# Changes to a minibinder against pre-mRNA-processing factor 6

The target was pre-mRNA-processing factor 6.

Target sequence: MASMLPSYGGDINDVKKARLLLKSVRETNPSHPPAWIASARLEEVVGKVQAARNLIMRGTEHCQKSEDVWLEAARLMPLDLARGIVTHAVRHLPQSVKIWVKAADLEQEPKAKKQVLRRALEHVPNSVRLWKAAVELEDEEDARIMLSRAVECCPTSVDVSSKVYIYLLASSLFYYL

Starting binder: MTAEEQIEFLEDVVAALEQAIEDIEESASSSDDSDAVDEAIELLELIVDYLQKVIKRKKKELKQ

Predicted complex (target, then binder):
Amino acid sequence: MASMLPSYGGDINDVKKARLLLKSVRETNPSHPPAWIASARLEEVVGKVQAARNLIMRGTEHCQKSEDVWLEAARLMPLDLARGIVTHAVRHLPQSVKIWVKAADLEQEPKAKKQVLRRALEHVPNSVRLWKAAVELEDEEDARIMLSRAVECCPTSVDVSSKVYIYLLASSLFYYL
Amino acid sequence: MTAEEQIEFLEDVVAALEQAIEDIEESASSSDDSDAVDEAIELLELIVDYLQKVIKRKKKELKQ
């Protein structure tokens, strides 16, 4: 998406009307994730970043099952606060691959990233995306072991899985020979 | 197996996996299983990428 937030060259009354409309929607239906996200983005566009942060954090309280609200909250926060947000998010949404990937991306040290991804794979062992992230952090030997586990945990056709498993085992034997 | 024979075997494995990816793509004209097909292809591509790195390392070691 090369599209930017709306240009703020419009009428100031249009911003005020949008703010009031979004506030009305949030008050009428506080479990509606798009209203919280749109509210926070409106305040961000007009330069009121702390107001945007306050709004999206209220959104996480009302929409605890919304992946999008949690990810938006993490986007608007500085790194240390974003880590806390995704830690809370995975407790509410332990099956969300997107949130686990975001949690790993927020860790700067490889050891911490590995720990996050290991926990993620305990909750979502059939996610190829999580296995890919984990494999990228390992050296060649540990990556091979992890790929063997990924093949076992991720459903594929029997013919494809069997061929892949045999080739990974044969590749392992070449190192030994 | 010599190092050269090991490299040839791994290249054959990569070629077989690449053919499997093509076969899956050709047979998946139906959209009913598109997410599962995409995940299977992604897994195979991850394995191909790994094996190609191993091949590159072995070829480098063979030259020096």
């Amino acid at each position: 998406m090369a599209s930017m937030l709306p240009s703020y060259g419009g009428d100031i009354n249009d911003v005020k009307k949008a703010r009031l409309l979004l506030k009305s929607v949030r008050e009428t239906n506080p479990s509606h994730p798009p209203a919280w996200i749109a509210s926070a983005r409106l305040e961000e566009v007009v330069g009121k970043v702390q107001a945007a942060r306050n709004l999206i954090m209220r959104g996480t309280e009302h929409c605890q099952k919304s992946e999008d609200v949690w990810l938006e909250a993490a986007r608007l926060m500085p790194l240390d606060l974003a880590r806390g947000i995704v830690t809370h998010a995975v407790r509410h949404l332990p099956q969300s691959v997107k949130i686990w990937v975001k949690a790993a991306d927020l860790e700067q040290e490889p050891k911490a990233k590995k720990q996050v991804l290991r926990r993620a794979l305990e909750h979502v062992p059939n996610s190829v995306r999580l296995w890919k992230a984990a494999v990228e952090l390992e050296d060649e030997e540990d990556a091979r072991i992890m790929l063997s586990r990924a093949v076992e945990c991720c459903p594929t056709s029997v013919d494809v899985s069997s061929k892949v498993y045999i080739y990974l085992l044969a590749s392992s034997l070449f190192y030994y020979l | 197996m010599t190092a050269e024979e090991q490299i040839e075997f791994l290249e054959d494995v990569v070629a077989a996996l690449e053919q499997a990816i093509e076969d899956i793509e050709e047979s998946a004209s139906s959209s009913d299983d598109s997410d599962a097909v995409d995940e299977a292809i992604e897994l195979l591509e991850l394995i191909v990428d790994y094996l190609q790195k191993v091949i590159k390392r072995k070829k480098k070691e063979l030259k020096q």

All structures and binding outcomes here were computed by a model, not measured.

## E39T, L43W and R57Y

Judged against the starting design, E39T, L43W and R57Y together were predicted to weaken binding greatly. Binder E39 had grazed target N126 and V128, L43 had rested on V128, and R57 had made a salt bridge to E140 and a hydrogen bond to Y175. The mutant could not be placed reliably. Tyrosine cannot keep that salt bridge, and tryptophan may have been too bulky, but the changes could not be separated.

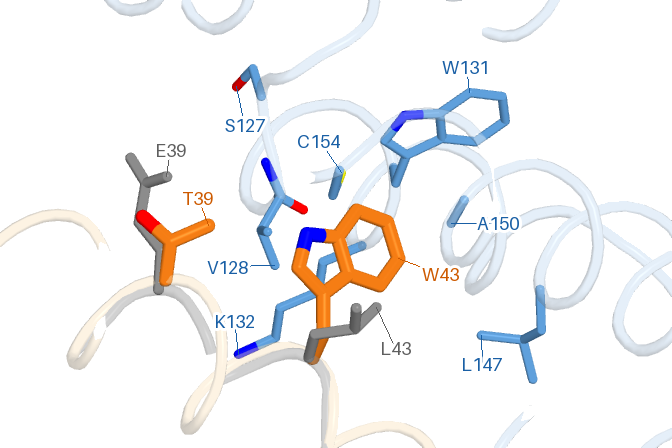
L43W and E39T laid onto the earlier pose near target V128, W131 and C154, with old side chains gray, new ones orange and target residues blue. Dashes in these pictures mark polar contacts in a single prediction; the discussion ignores those that don't recur across predictions.

## L43F, I47M and Y50N

The predicted effect of L43F, I47M and Y50N on target engagement was a large loss. All lay on binder helix 2, where L43 had met target V128 and I47 had met V164 and L168. Y50 had lain against E140, A143, R144 and L147, hydrogen-bonding to the E140 backbone. No dependable pose emerged. Asparagine offers little of a ring's surface, though the other changes may also have hurt.

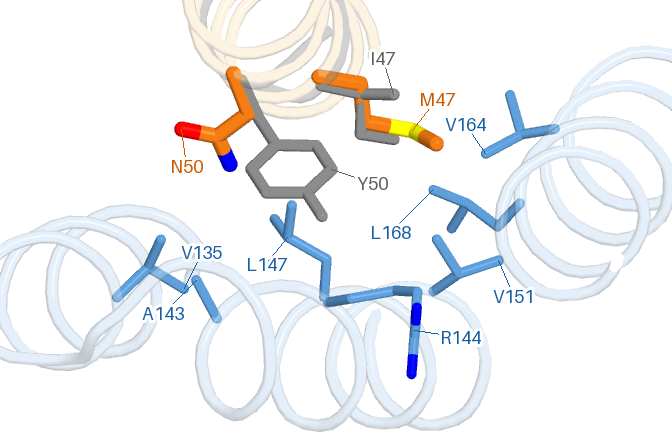
Y50N and I47M laid onto the earlier pose near target R144, L147, V164 and L168.

## F9W

The short version for F9W: likely no change in predicted binding. On binder helix 1, F9 had leaned on target F174. The larger tryptophan met S171 instead, and binder A40 gained contact with T156, apparently an even trade. The starting sequence remained the working design.

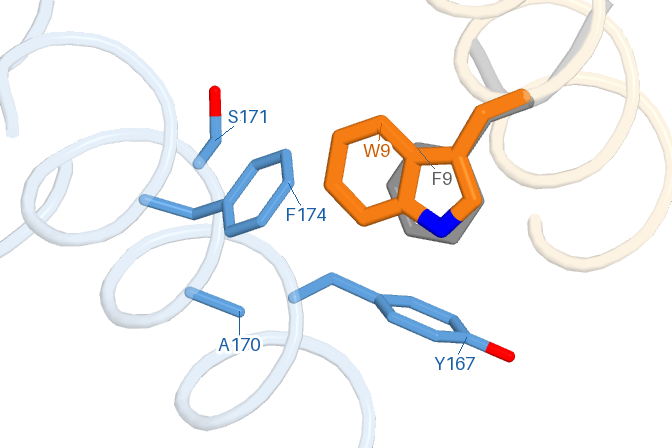
F9W beside target Y167, S171 and F174.

## R57H

Against the working design, R57H conferred weaker predicted binding and left the pose uncertain. Histidine is shorter than arginine and mostly uncharged, so it probably could not replace the salt bridge to target E140 or reach Y175.

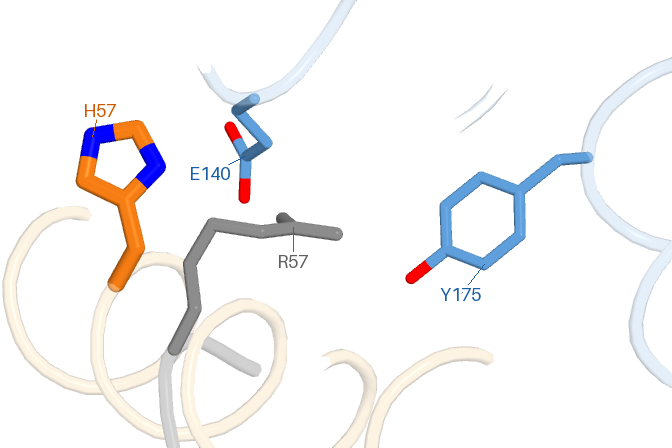
R57H beside target E140 and Y175.

## F9I

Modelled engagement with F9I was comparable to that of the working design. Isoleucine met target L173 in place of F174, and binder M1 also lost contact with F174. Position 9 seemed to accept various hydrophobic side chains, ring or no ring.

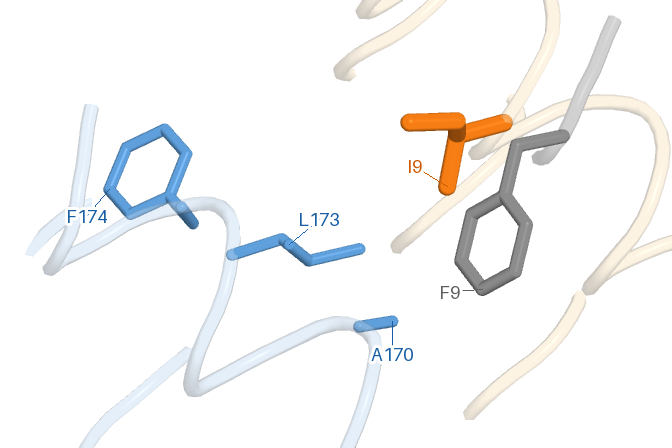
F9I beside target A170, L173 and F174.

## A16D

For A16D, the prediction was better binding. On binder helix 1, A16 had sat against target Y167. The aspartate found no consistent partner, and the binder shifted its pose, so the contacts did not explain the gain. This mutant became the working design.

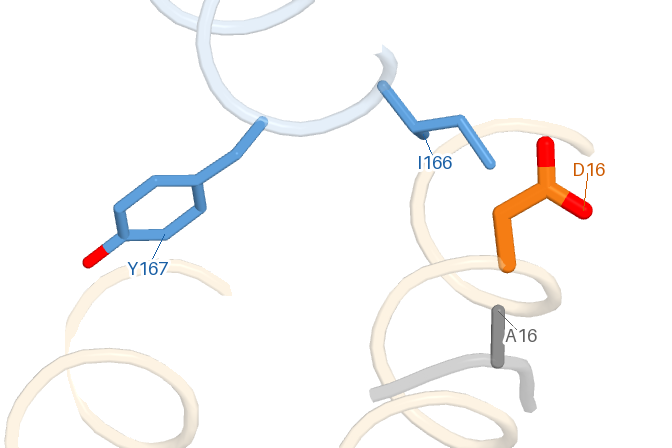
A16D near target I166 and Y167.

## D16V

Judged against the new working design, D16V diminished predicted binding. Neither side chain held a steady contact with the target. Since aspartate had outdone both alanine and valine, the position may favor a charged group over a small hydrophobic one. D16 stayed.

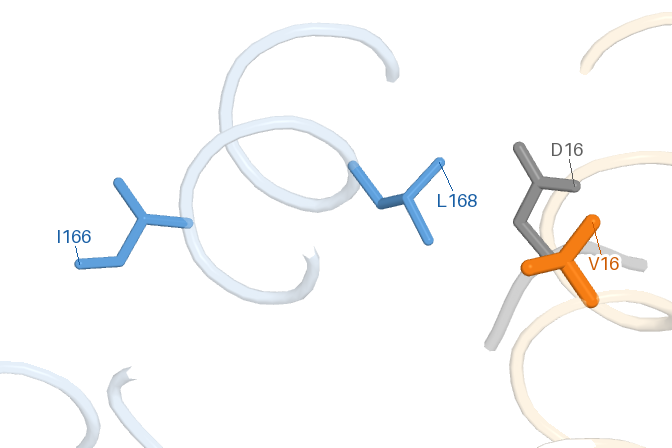
D16V near target I166 and L168.

## Y50L

With Y50L, computed engagement fell far below that of the working design, and no trustworthy pose remained. Leucine lacks both the hydroxyl that can bond to the target E140 backbone and the flat ring that had spread across A143, R144 and L147. Hydrophobicity alone was evidently not enough at this site.

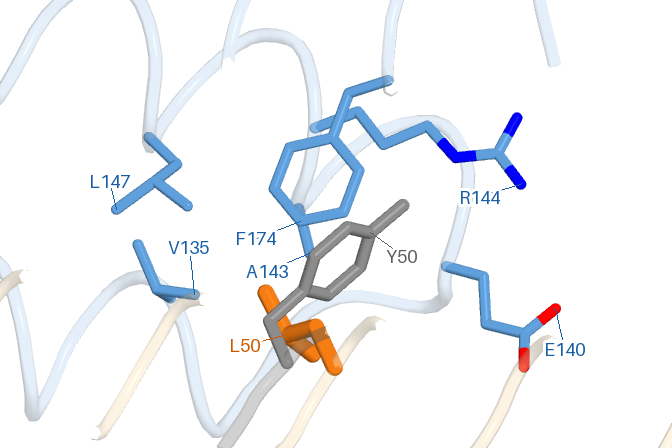
Y50L near target E140, A143, R144 and L147.

## V13A, S29A and E39T

In short, V13A, S29A and E39T were predicted to give much better binding. The pose shifted again. Binder V13 had lost steady target contact by this stage, whereas A13 sat against target Y167. Position 29 stayed out of contact, and T39 brushed C154 as well as the N126 and V128 that glutamate had grazed.

Elsewhere, binder F9 reached target Y167, D16 formed a salt bridge with K163, and L43 left V128 and now lay against A150, V151 and C154. The smaller alanine may have let helix 1 settle closer, but no change was tested alone. All three entered the working design.

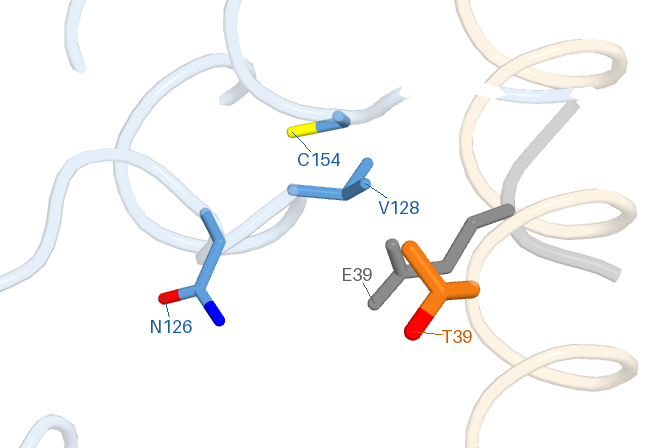
E39T beside target N126, V128 and C154.

## F9Y, A40I and I47D

Relative to this working design, F9Y, A40I and I47D conferred far weaker predicted binding, with no reliable placement. Binder F9 had touched target Y167, A170 and F174, while A40 had only skimmed T156. I47 had nestled among L147, V164 and L168. Burying a carboxylate in that hydrophobic patch was the likeliest cause, although the added hydroxyl at 9 or bulk at 40 could have contributed.

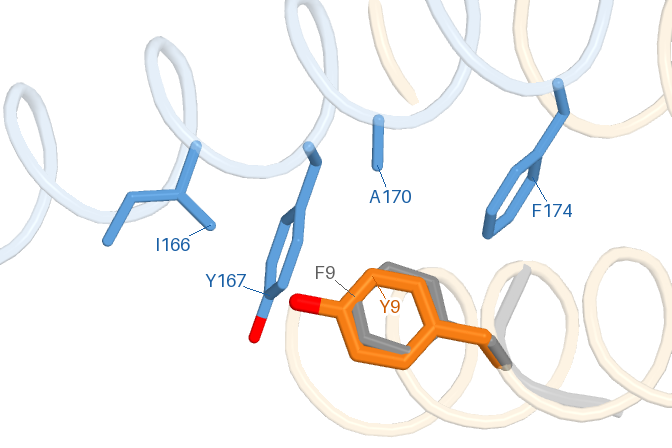
F9Y laid onto the earlier pose near target Y167, A170 and F174.

## L43S

L43S sharply reduced predicted engagement, and the model could no longer settle on a pose. The binder's leucine had covered target A150, V151 and C154. Small, polar serine would leave that nonpolar surface poorly filled, which suggested that L43 was an anchor.

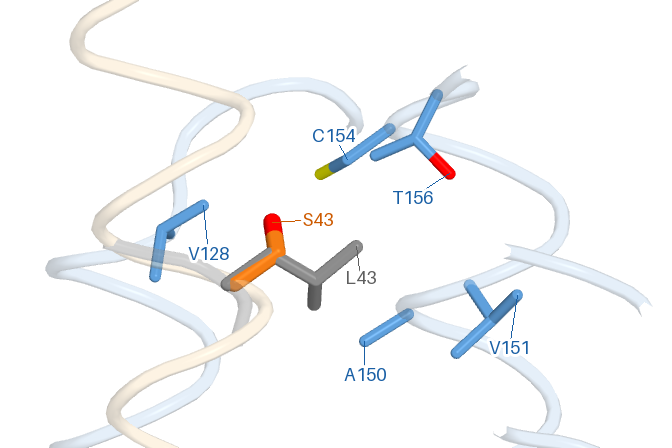
L43S laid onto the earlier pose near target A150, V151 and C154.

## L44V

L44V came out as likely no change in predicted binding. On binder helix 2, L44 had pressed against target V160, which the shorter valine hardly reached. That contact seemed to contribute little, and the working design kept leucine.

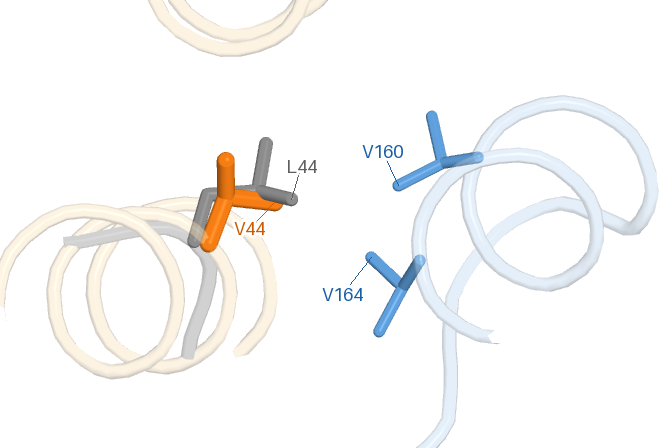
L44V beside target V160 and V164.

## A36E

Judged against the working design, A36E left predicted binding about the same. Neither alanine nor glutamate at this helix 2 position held a target contact, so the added charge presumably faced solvent. It was not carried forward.

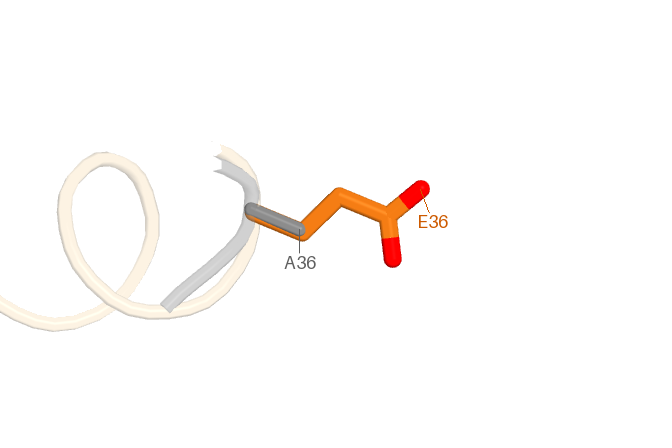
A36E, with no target residue close enough to be drawn.

## A40S, V48I and Y50F

The computed engagement with A40S, V48I and Y50F was comparable to the working design's, and none was kept. Binder S40 grazed target P155 as well as T156, and position 48 remained out of contact. F50 lost the hydrogen bond to the E140 backbone but kept tyrosine's contacts with E140, A143, R144, L147 and L168. Set beside Y50L, this suggested that the ring mattered more than the hydroxyl, though the accompanying changes could have masked a cost.

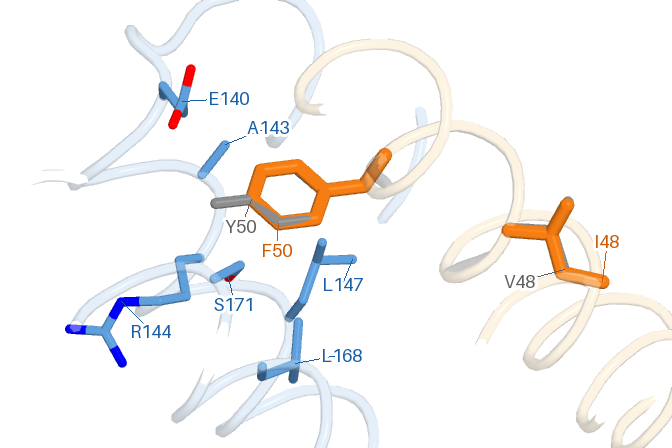
Y50F and V48I, with target E140, R144, L147 and L168.

## Q6I, E42D and L46F

The short version for Q6I, E42D and L46F: worse predicted binding. Binder Q6 had met target F174, and I6 added L173 and L177. D42 kept glutamate's contact with V128 and gained a salt bridge to K132. F46 retained leucine's contacts with K132 and L147 but exchanged W131 for V135.

Binder A3 and I7 gained target F174 and L10 gained A170, while M1 and F9 lost F174 and I47 lost L147. The new contacts may not have repaid the disturbed packing, but no single change could be blamed, and none was kept.

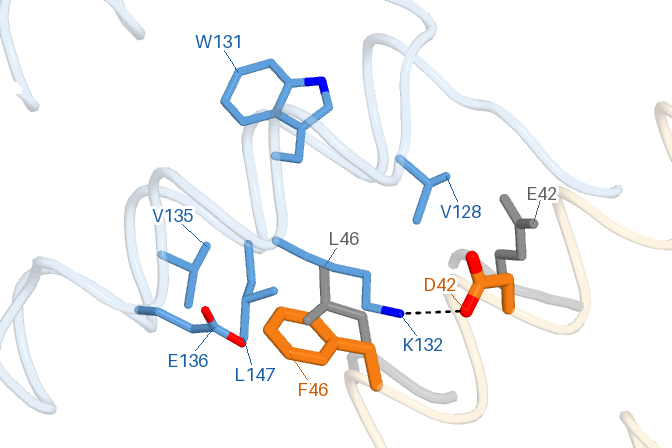
L46F and E42D near target V128, W131, K132 and V135.

## The final design: V13A, A16D, S29A and E39T

The best design overall carried V13A, A16D, S29A and E39T. It was predicted to bind far better than the start, with a confidently modelled interface.

Final binder: MTAEEQIEFLEDAVADLEQAIEDIEESAASSDDSDAVDTAIELLELIVDYLQKVIKRKKKELKQ

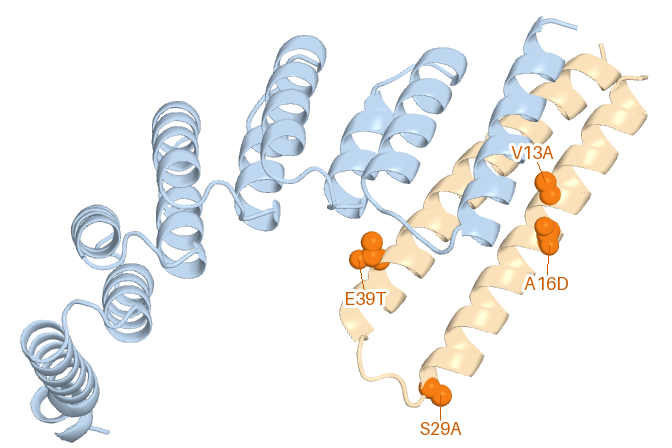
The whole final complex, with the target pale blue, the binder pale orange and side chains that differ from the start as orange spheres.

## What this target wants from a binder

The predictions favored a hydrophobic stripe on binder helix 2: L43 against target A150, V151 and C154, L46 against W131, K132 and L147, and I47 among L147, V164 and L168. Beyond it, they favored an aromatic ring at binder 50, over target A143, R144 and L147, and a long positive side chain at 57, where arginine paired with E140.

On helix 1, the favored arrangement surrounded target Y167 with a hydrophobic residue at 9, alanine at 13, leucine at 17 and aspartate at 16, which hydrogen-bonded to Y167 and paired with K163. Binder M1, Q6, F9 and L10 covered target F174. The benefit of A13 was seen only together with A29 and T39.

The predictions argued against serine at binder 43, leucine at 50, histidine at 57 and valine at 16. Large rings at 43 and a charge at 47 were also suspect, though tried only in combinations. Positions 36, 44 and 48 appeared tolerant of the changes tried, and adding contacts did not by itself improve predicted binding.